Biochemist: The target is dystrophin from Spiruromorpha, possibly a single domain: MNAQEEWEKLFTQLAENLFWAEAQSKALLEEQPVGGSLARVQEQTSFVQKLEHEMKLRQRDVDECVTSAHSYLMQHDLRPRTRSISVLLPDKENDDENAELRRVGIQIKSDSDRLIQEWNKLREQLNAWAYIIHDANAKMEKLASAIAECQLVLSNMEERMEQLRPIEELRLEELTVAVDESEQLKEYLARTRIYVDDANDWSGQLLASDVELASEPSAQLKSINDRCVVIL

The starting binder is a nanobody, numbered sequentially along its chain: QVQLVESGGGLVQAGGSLRLSCGASGTISDESIVGWYRQASGKQRELVASISKRGTIDYADSVKGRFTISRDNAKNTVYLQMNSLKPEDTAVYYCKAIERGYSDWDEYWGQGTQVTVSS

Structure prediction before any mutation:
Amino acid sequence: MNAQEEWEKLFTQLAENLFWAEAQSKALLEEQPVGGSLARVQEQTSFVQKLEHEMKLRQRDVDECVTSAHSYLMQHDLRPRTRSISVLLPDKENDDENAELRRVGIQIKSDSDRLIQEWNKLREQLNAWAYIIHDANAKMEKLASAIAECQLVLSNMEERMEQLRPIEELRLEELTVAVDESEQLKEYLARTRIYVDDANDWSGQLLASDVELASEPSAQLKSINDRCVVIL
Amino acid sequence: QVQLVESGGGLVQAGGSLRLSCGASGTISDESIVGWYRQASGKQRELVASISKRGTIDYADSVKGRFTISRDNAKNTVYLQMNSLKPEDTAVYYCKAIERGYSDWDEYWGQGTQVTVSS
């Protein structure tokens, strides 16, 4: 393999990794804002987990690419000099070839440095976004669970309230059972308030984290709160 | 209508401490969620800490173990104790209250207080 074929292979490897990193950084920025529904946040969580995995798989290739760039520069003595050089006696027979090798070395160094910078930038962006989306996902799961519990408890409570009869309509033999059912109803009412308060609290915590609920979970919460006012 | 006023900001050396206060001109309900947020120059505003009506406390990962949020309902005030301050903590700090009110969710922001941590 001649020197030109060696350069072209290394440029291709650097360019491929750089393009991938830049594409992922752009895609990551386009994930904002945090979704307002469990389904959307789960999609965003999956995106984060997939990118974390892909970065782990590609890490070795990136490290080898950067190492190969450094080794090439060292092997061919193409590193940038750190100071102005007094006139060295030029090698007369290969001045044009040496100038091209220096241009190639400058480009390899530039592409390698840019790859390192973009890779580190992507890791930092991903870690920051991952923290935000995992926190939102945990809260959204709690909200969804609380809403489901509220809907079940409210429906059961509404059915029981429809079956209540005034004491003056009860026969004597029915009175002991009716008193017991009334006491159980009071416990259900207390539990209903607890579940509704829990759902509202998770909604508030999401809002505190700058997560704006989508229309469906917002409507579910409004319905739950409206139904709770009627029961109480 | 609630107006929130932050206080306690200032200039401090790295490793130092500050205590921010968020007072209200009206009553902040015991059932409100109150949060401290910060915005560094050129960055998005981020949640630092919050305290819910049920007493649930949430901290940003970057401040865990160094910052403590608390509320004093008798004084209608929420505090943010900031210890072991770093230059990265330099930002404008805002207080926000979230209440269930006449609309489903009412949000009230303070004006902000500057915190500057010198190296």

How does it sit?

Structural biologist: Against a helical surface. Its Ile33, Ile98 and Trp105 cover the target's stretch from Asn200 to Ala208. In CDR2, Arg54 rests against target Asp201, and Asp58 pairs with target Lys139. Every structure and binding outcome here is predicted, not measured.

Biochemist: Do R54M, R100F, W105R and E107D hurt binding?

Structural biologist: Yes, severely, in the prediction. The binder loses Arg54's positive charge beside target Asp201, and Trp105's broad ring against target Asn200, Ser203, Gly204 and Leu207. Either could matter, but no reliable complex emerges to tell us.

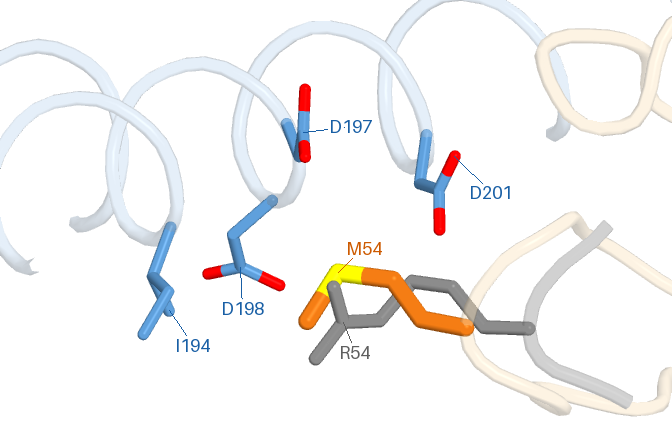
R54M near target Asp197, Asp198 and Asp201, with the old side chain gray, the new one orange and target residues blue. Only one of the repeated predictions is pictured each time, with dashes for its possible hydrogen bonds; only those that persist from model to model count as bonds in the text.

Biochemist: What do S52F, Y59F and R100S do to affinity?

Structural biologist: They sharply reduce predicted affinity, leaving the placement uncertain. The binder's Ser52 only grazes target Asp201 and Gln205, so phenylalanine may crowd that spot. Its Tyr59 bonds to target Tyr131 through the backbone, which phenylalanine could still do.

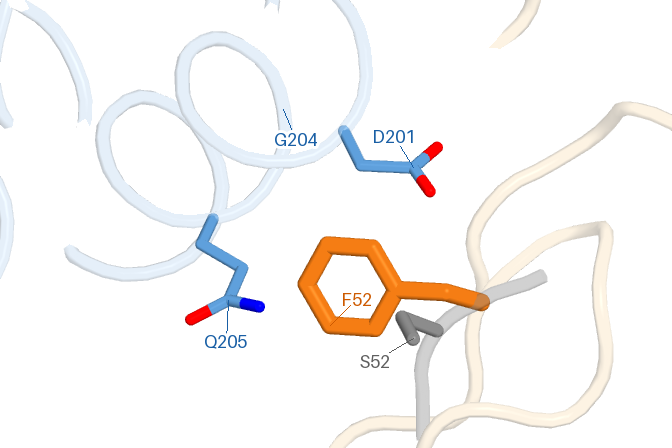
S52F beside target Asp201, Gly204 and Gln205.

Biochemist: Would I33T, S52L, T56H and K96R bind differently from the parent sequence?

Structural biologist: Yes, far more weakly by prediction, with no dependable pose. Threonine offers less hydrophobic surface than the binder's Ile33 lays against target Gly204 and Gln205, and position 52 again gains bulk. Neither is isolated as the cause.

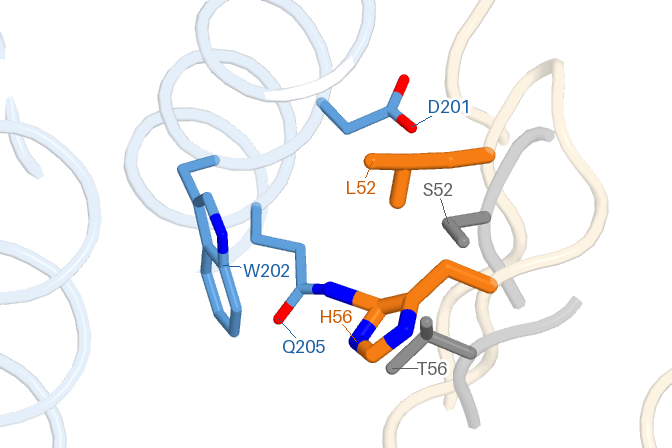
S52L and T56H near target Asp201, Trp202 and Gln205.

Biochemist: Tell me if E31N, I98L and S103A compromise binding.

Structural biologist: They don't; predicted binding strengthens, and this becomes the parent sequence. In CDR1, Asn31 brushes target Asp197, where glutamate had no steady contact and may have been repelled. In CDR3, Leu98 keeps isoleucine's contacts with target Leu207 and Ala208, while Ala103 makes no lasting contact. Elsewhere, the binder's Ser50, Arg54 and Arg100 gain polar links to target Gln205, Asp198 and Asn200, respectively.

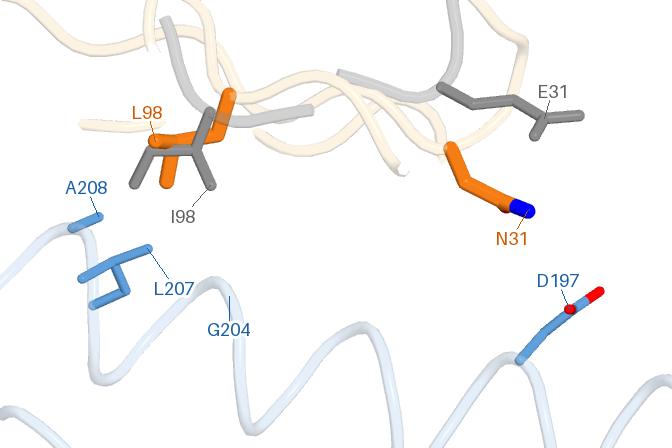
I98L and E31N with target Asp197, Gly204, Leu207 and Ala208.

Biochemist: Do S50Q, S52R, R54K and D58Y hurt?

Structural biologist: Yes, modelled binding falls steeply, and no convincing arrangement remains. Tyrosine cannot replace the salt bridge from the binder's Asp58 to target Lys139, and longer side chains at 50 and 52 may not fit around target Gln205.

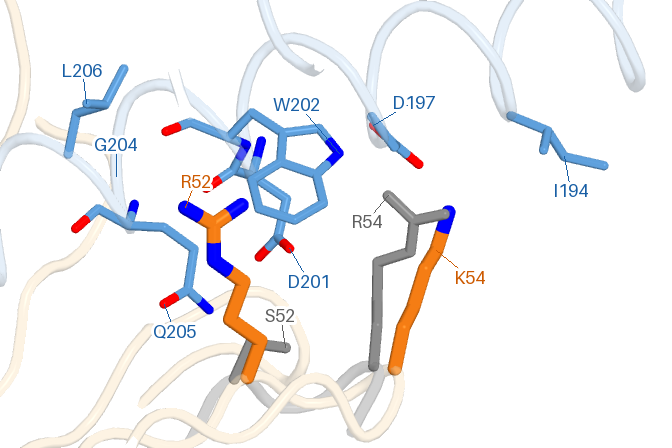
R54K and S52R, laid onto the earlier design's pose, near target Asp197, Asp201 and Gln205.

Biochemist: What do N31Q and L98I do to affinity?

Structural biologist: They lower it in the model, so the parent sequence stays. The binder's Gln31 now hydrogen-bonds to target Asp197, and Ile98 touches the same residues as leucine. Other contacts appear too, but hydrogen bonds to target Gln205, Asn200 and Asp226 vanish, perhaps outweighing the gains.

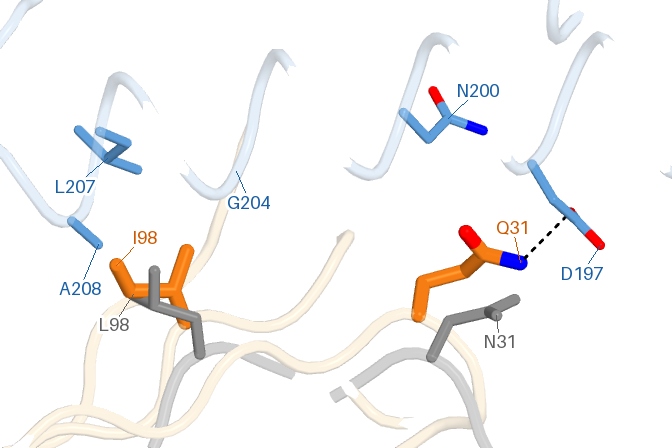
L98I and N31Q with target Asp197, Asn200, Leu207 and Ala208.

Biochemist: Would S52T, R54H and T56R bind any differently?

Structural biologist: Essentially no differently, by prediction, and they aren't kept. The binder's Thr52 fits closer against target Asp201 and Gln205, and Arg56 forms salt bridges with target Asp198 and Asp201. But His54 gives up arginine's bridge to Asp198, and hydrogen bonds to target Gln205 and Tyr131 go. Gains and losses may cancel.

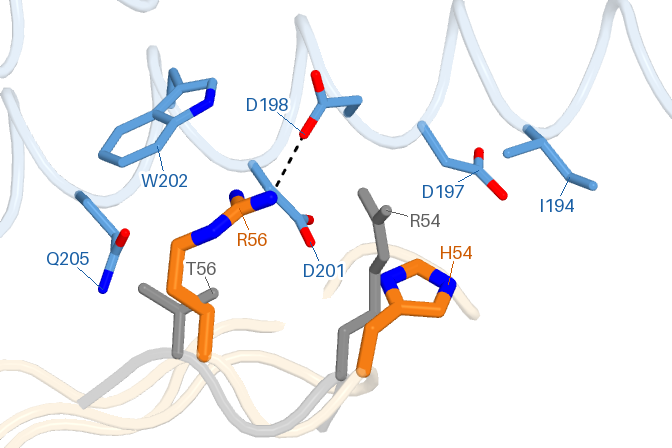
T56R and R54H among target Asp197, Asp198, Asp201 and Trp202.

Biochemist: Tell me if S50A, R54Y, T56Y and Y102L compromise binding.

Structural biologist: Yes, predicted binding is badly compromised, with no trustworthy pose. The binder loses the hydroxyls through which Ser50 and Tyr102 bond to target Gln205 and Asp226. Two bulky, uncharged rings also face the target's acidic patch, probably a poor match.

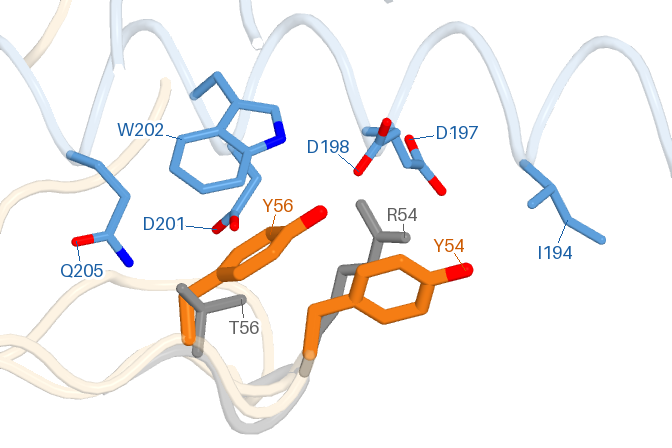
R54Y and T56Y, laid onto the earlier design's pose, near target Asp197, Asp198 and Asp201.

Biochemist: Do R54H and K96P hurt?

Structural biologist: Yes, heavily, in the prediction, and the binder finds no definite position. Its Lys96 only skims target Leu207, but proline could distort the strand entering CDR3. His54 was tolerated earlier, though with Arg56 there to supply charge, so either change could be responsible.

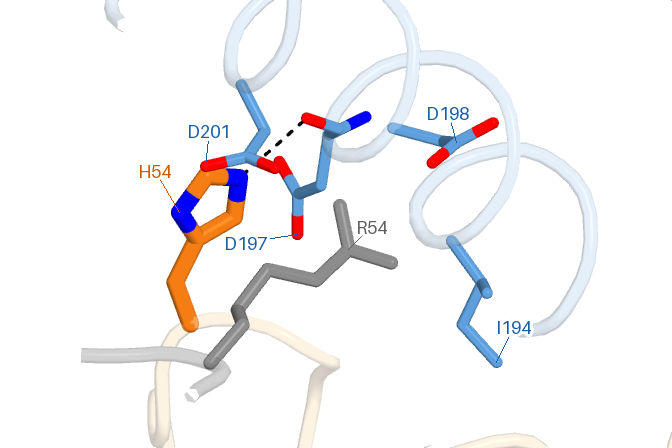
R54H near target Asp197, Asp198 and Asp201.

Biochemist: What do I28L, S52T, T56R and E107Q do to affinity?

Structural biologist: They raise computed affinity, giving a new parent sequence. The binder's Thr52 nestles against target Asp201 and Gln205. Arg56 trades threonine's hydrogen bond to Asp201 for a salt bridge with target Asp198 and contact with Trp202, while Arg54 shifts its bridge from Asp198 to Asp201. Having both arginines plausibly suits this acidic patch, despite lost hydrogen bonds to target Gln205 and Tyr131. The binder's Leu28 stays off the interface, and Gln107 remains peripheral.

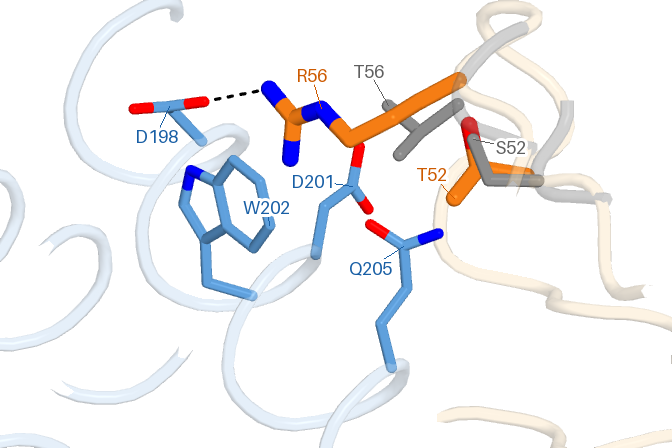
T56R and S52T with target Asp198, Asp201, Trp202 and Gln205.

Biochemist: Would D58V and K96H bind any differently?

Structural biologist: Yes, much more weakly in the model, without a credible complex. Valine removes the binder's like-charge encounter with target Asp135, but also its salt bridge to Lys139. That bridge may matter more, although every variant replacing the binder's Lys96 also fares poorly.

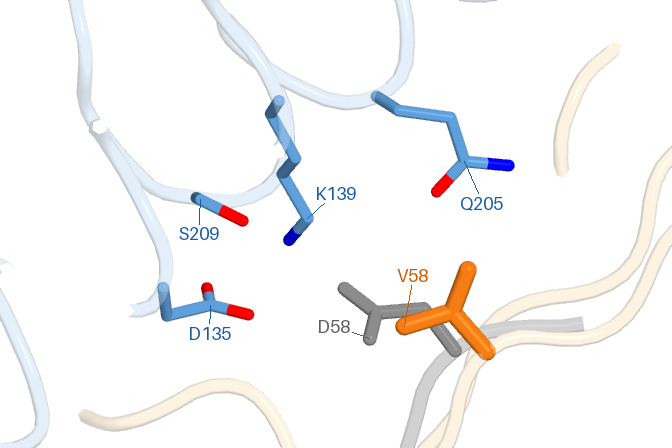
D58V near target Asp135, Lys139 and Ser209.

Biochemist: Tell me if L98N and W105L compromise binding.

Structural biologist: Yes, predicted binding drops drastically, and the pose becomes unreliable. Both binder positions cover target Leu207. Asparagine is polar, while leucine lacks tryptophan's breadth and its hydrogen bond to target Ser203, so the hydrophobic contact probably erodes.

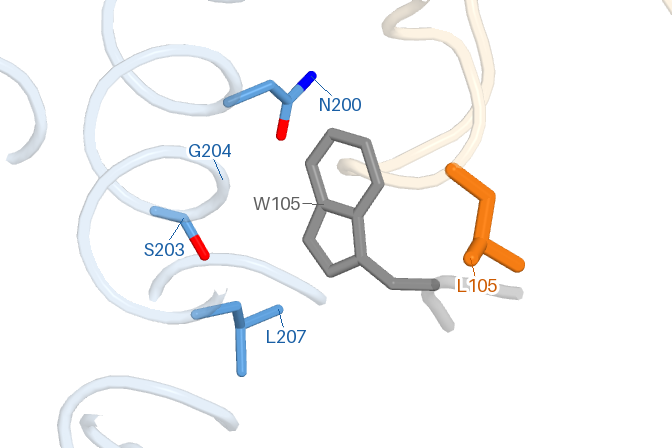
W105L beside target Asn200, Ser203, Gly204 and Leu207.

Biochemist: Do N31R and I57T hurt?

Structural biologist: No, they help predicted binding, and both enter the parent sequence. Where asparagine only brushed the target, the binder's Arg31 forms a salt bridge with target Asp197, lies against Asn200 and hydrogen-bonds to Asn225. Thr57, like isoleucine, scarcely reaches target Gln205, though Ser50 and Arg56 now hydrogen-bond to it. Arginine's reach and charge are the likelier explanation, but aren't tested alone.

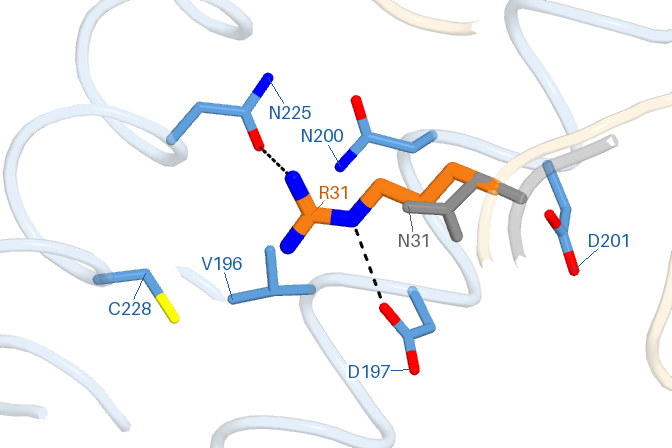
N31R with target Asp197, Asn200 and Asn225.

Biochemist: What do R31G, R56Y and L98S do to affinity?

Structural biologist: They greatly reduce predicted affinity. The binder's Gly31 loses all of arginine's contacts, Tyr56 keeps only the backbone bond to target Gln205, and Ser98 hardly reaches target Leu207. Salt bridges and hydrophobic cover disappear together, so their shares are unclear.

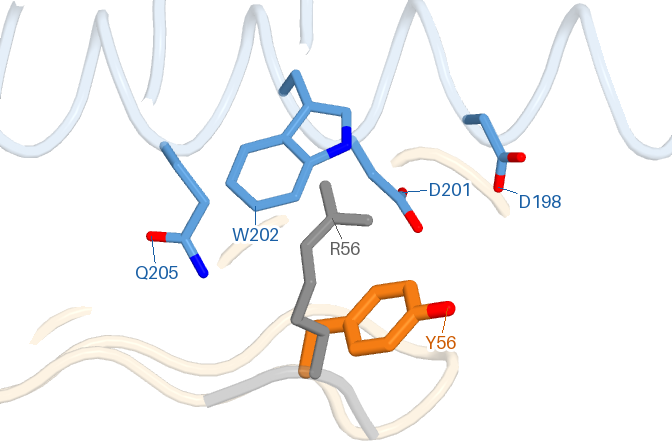
R56Y near target Asp198, Asp201, Trp202 and Gln205.

Biochemist: Which design is best overall?

Structural biologist: The parent sequence with N31R and I57T, which also carries I28L, S52T, T56R, I98L, S103A and E107Q. Its interface is confidently modelled, and its predicted binding far exceeds the starting design's: QVQLVESGGGLVQAGGSLRLSCGASGTLSDRSIVGWYRQASGKQRELVASITKRGRTDYADSVKGRFTISRDNAKNTVYLQMNSLKPEDTAVYYCKALERGYADWDQYWGQGTQVTVSS

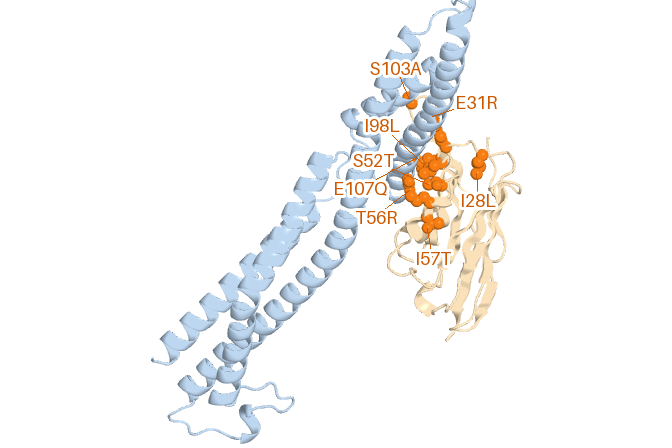
The whole final complex, with the target pale blue, the binder pale orange and side chains that differ from the start as orange spheres.

Biochemist: So what does this target want from a binder?

Structural biologist: The predictions favor arginines at binder positions 31, 54 and 56, facing target Asp197, Asp198 and Asp201. They favor hydrophobic Ile33, Leu98 and Trp105 over target Gly204, Leu207 and Ala208, small hydroxyl-bearing residues at 50 and 52 beside target Gln205, and Asp58 opposite target Lys139. The binder's Tyr37 and Asp61 add hydrogen bonds at the edge, and its Tyr102 and Ala103 meet target Lys222.

They disfavor variants with bulk at 50 or 52, tyrosine at 56, small polar residues at 98, or replacements for the binder's Asp58, Lys96 or Trp105. Since the changes come in groups, each single-position preference remains an inference.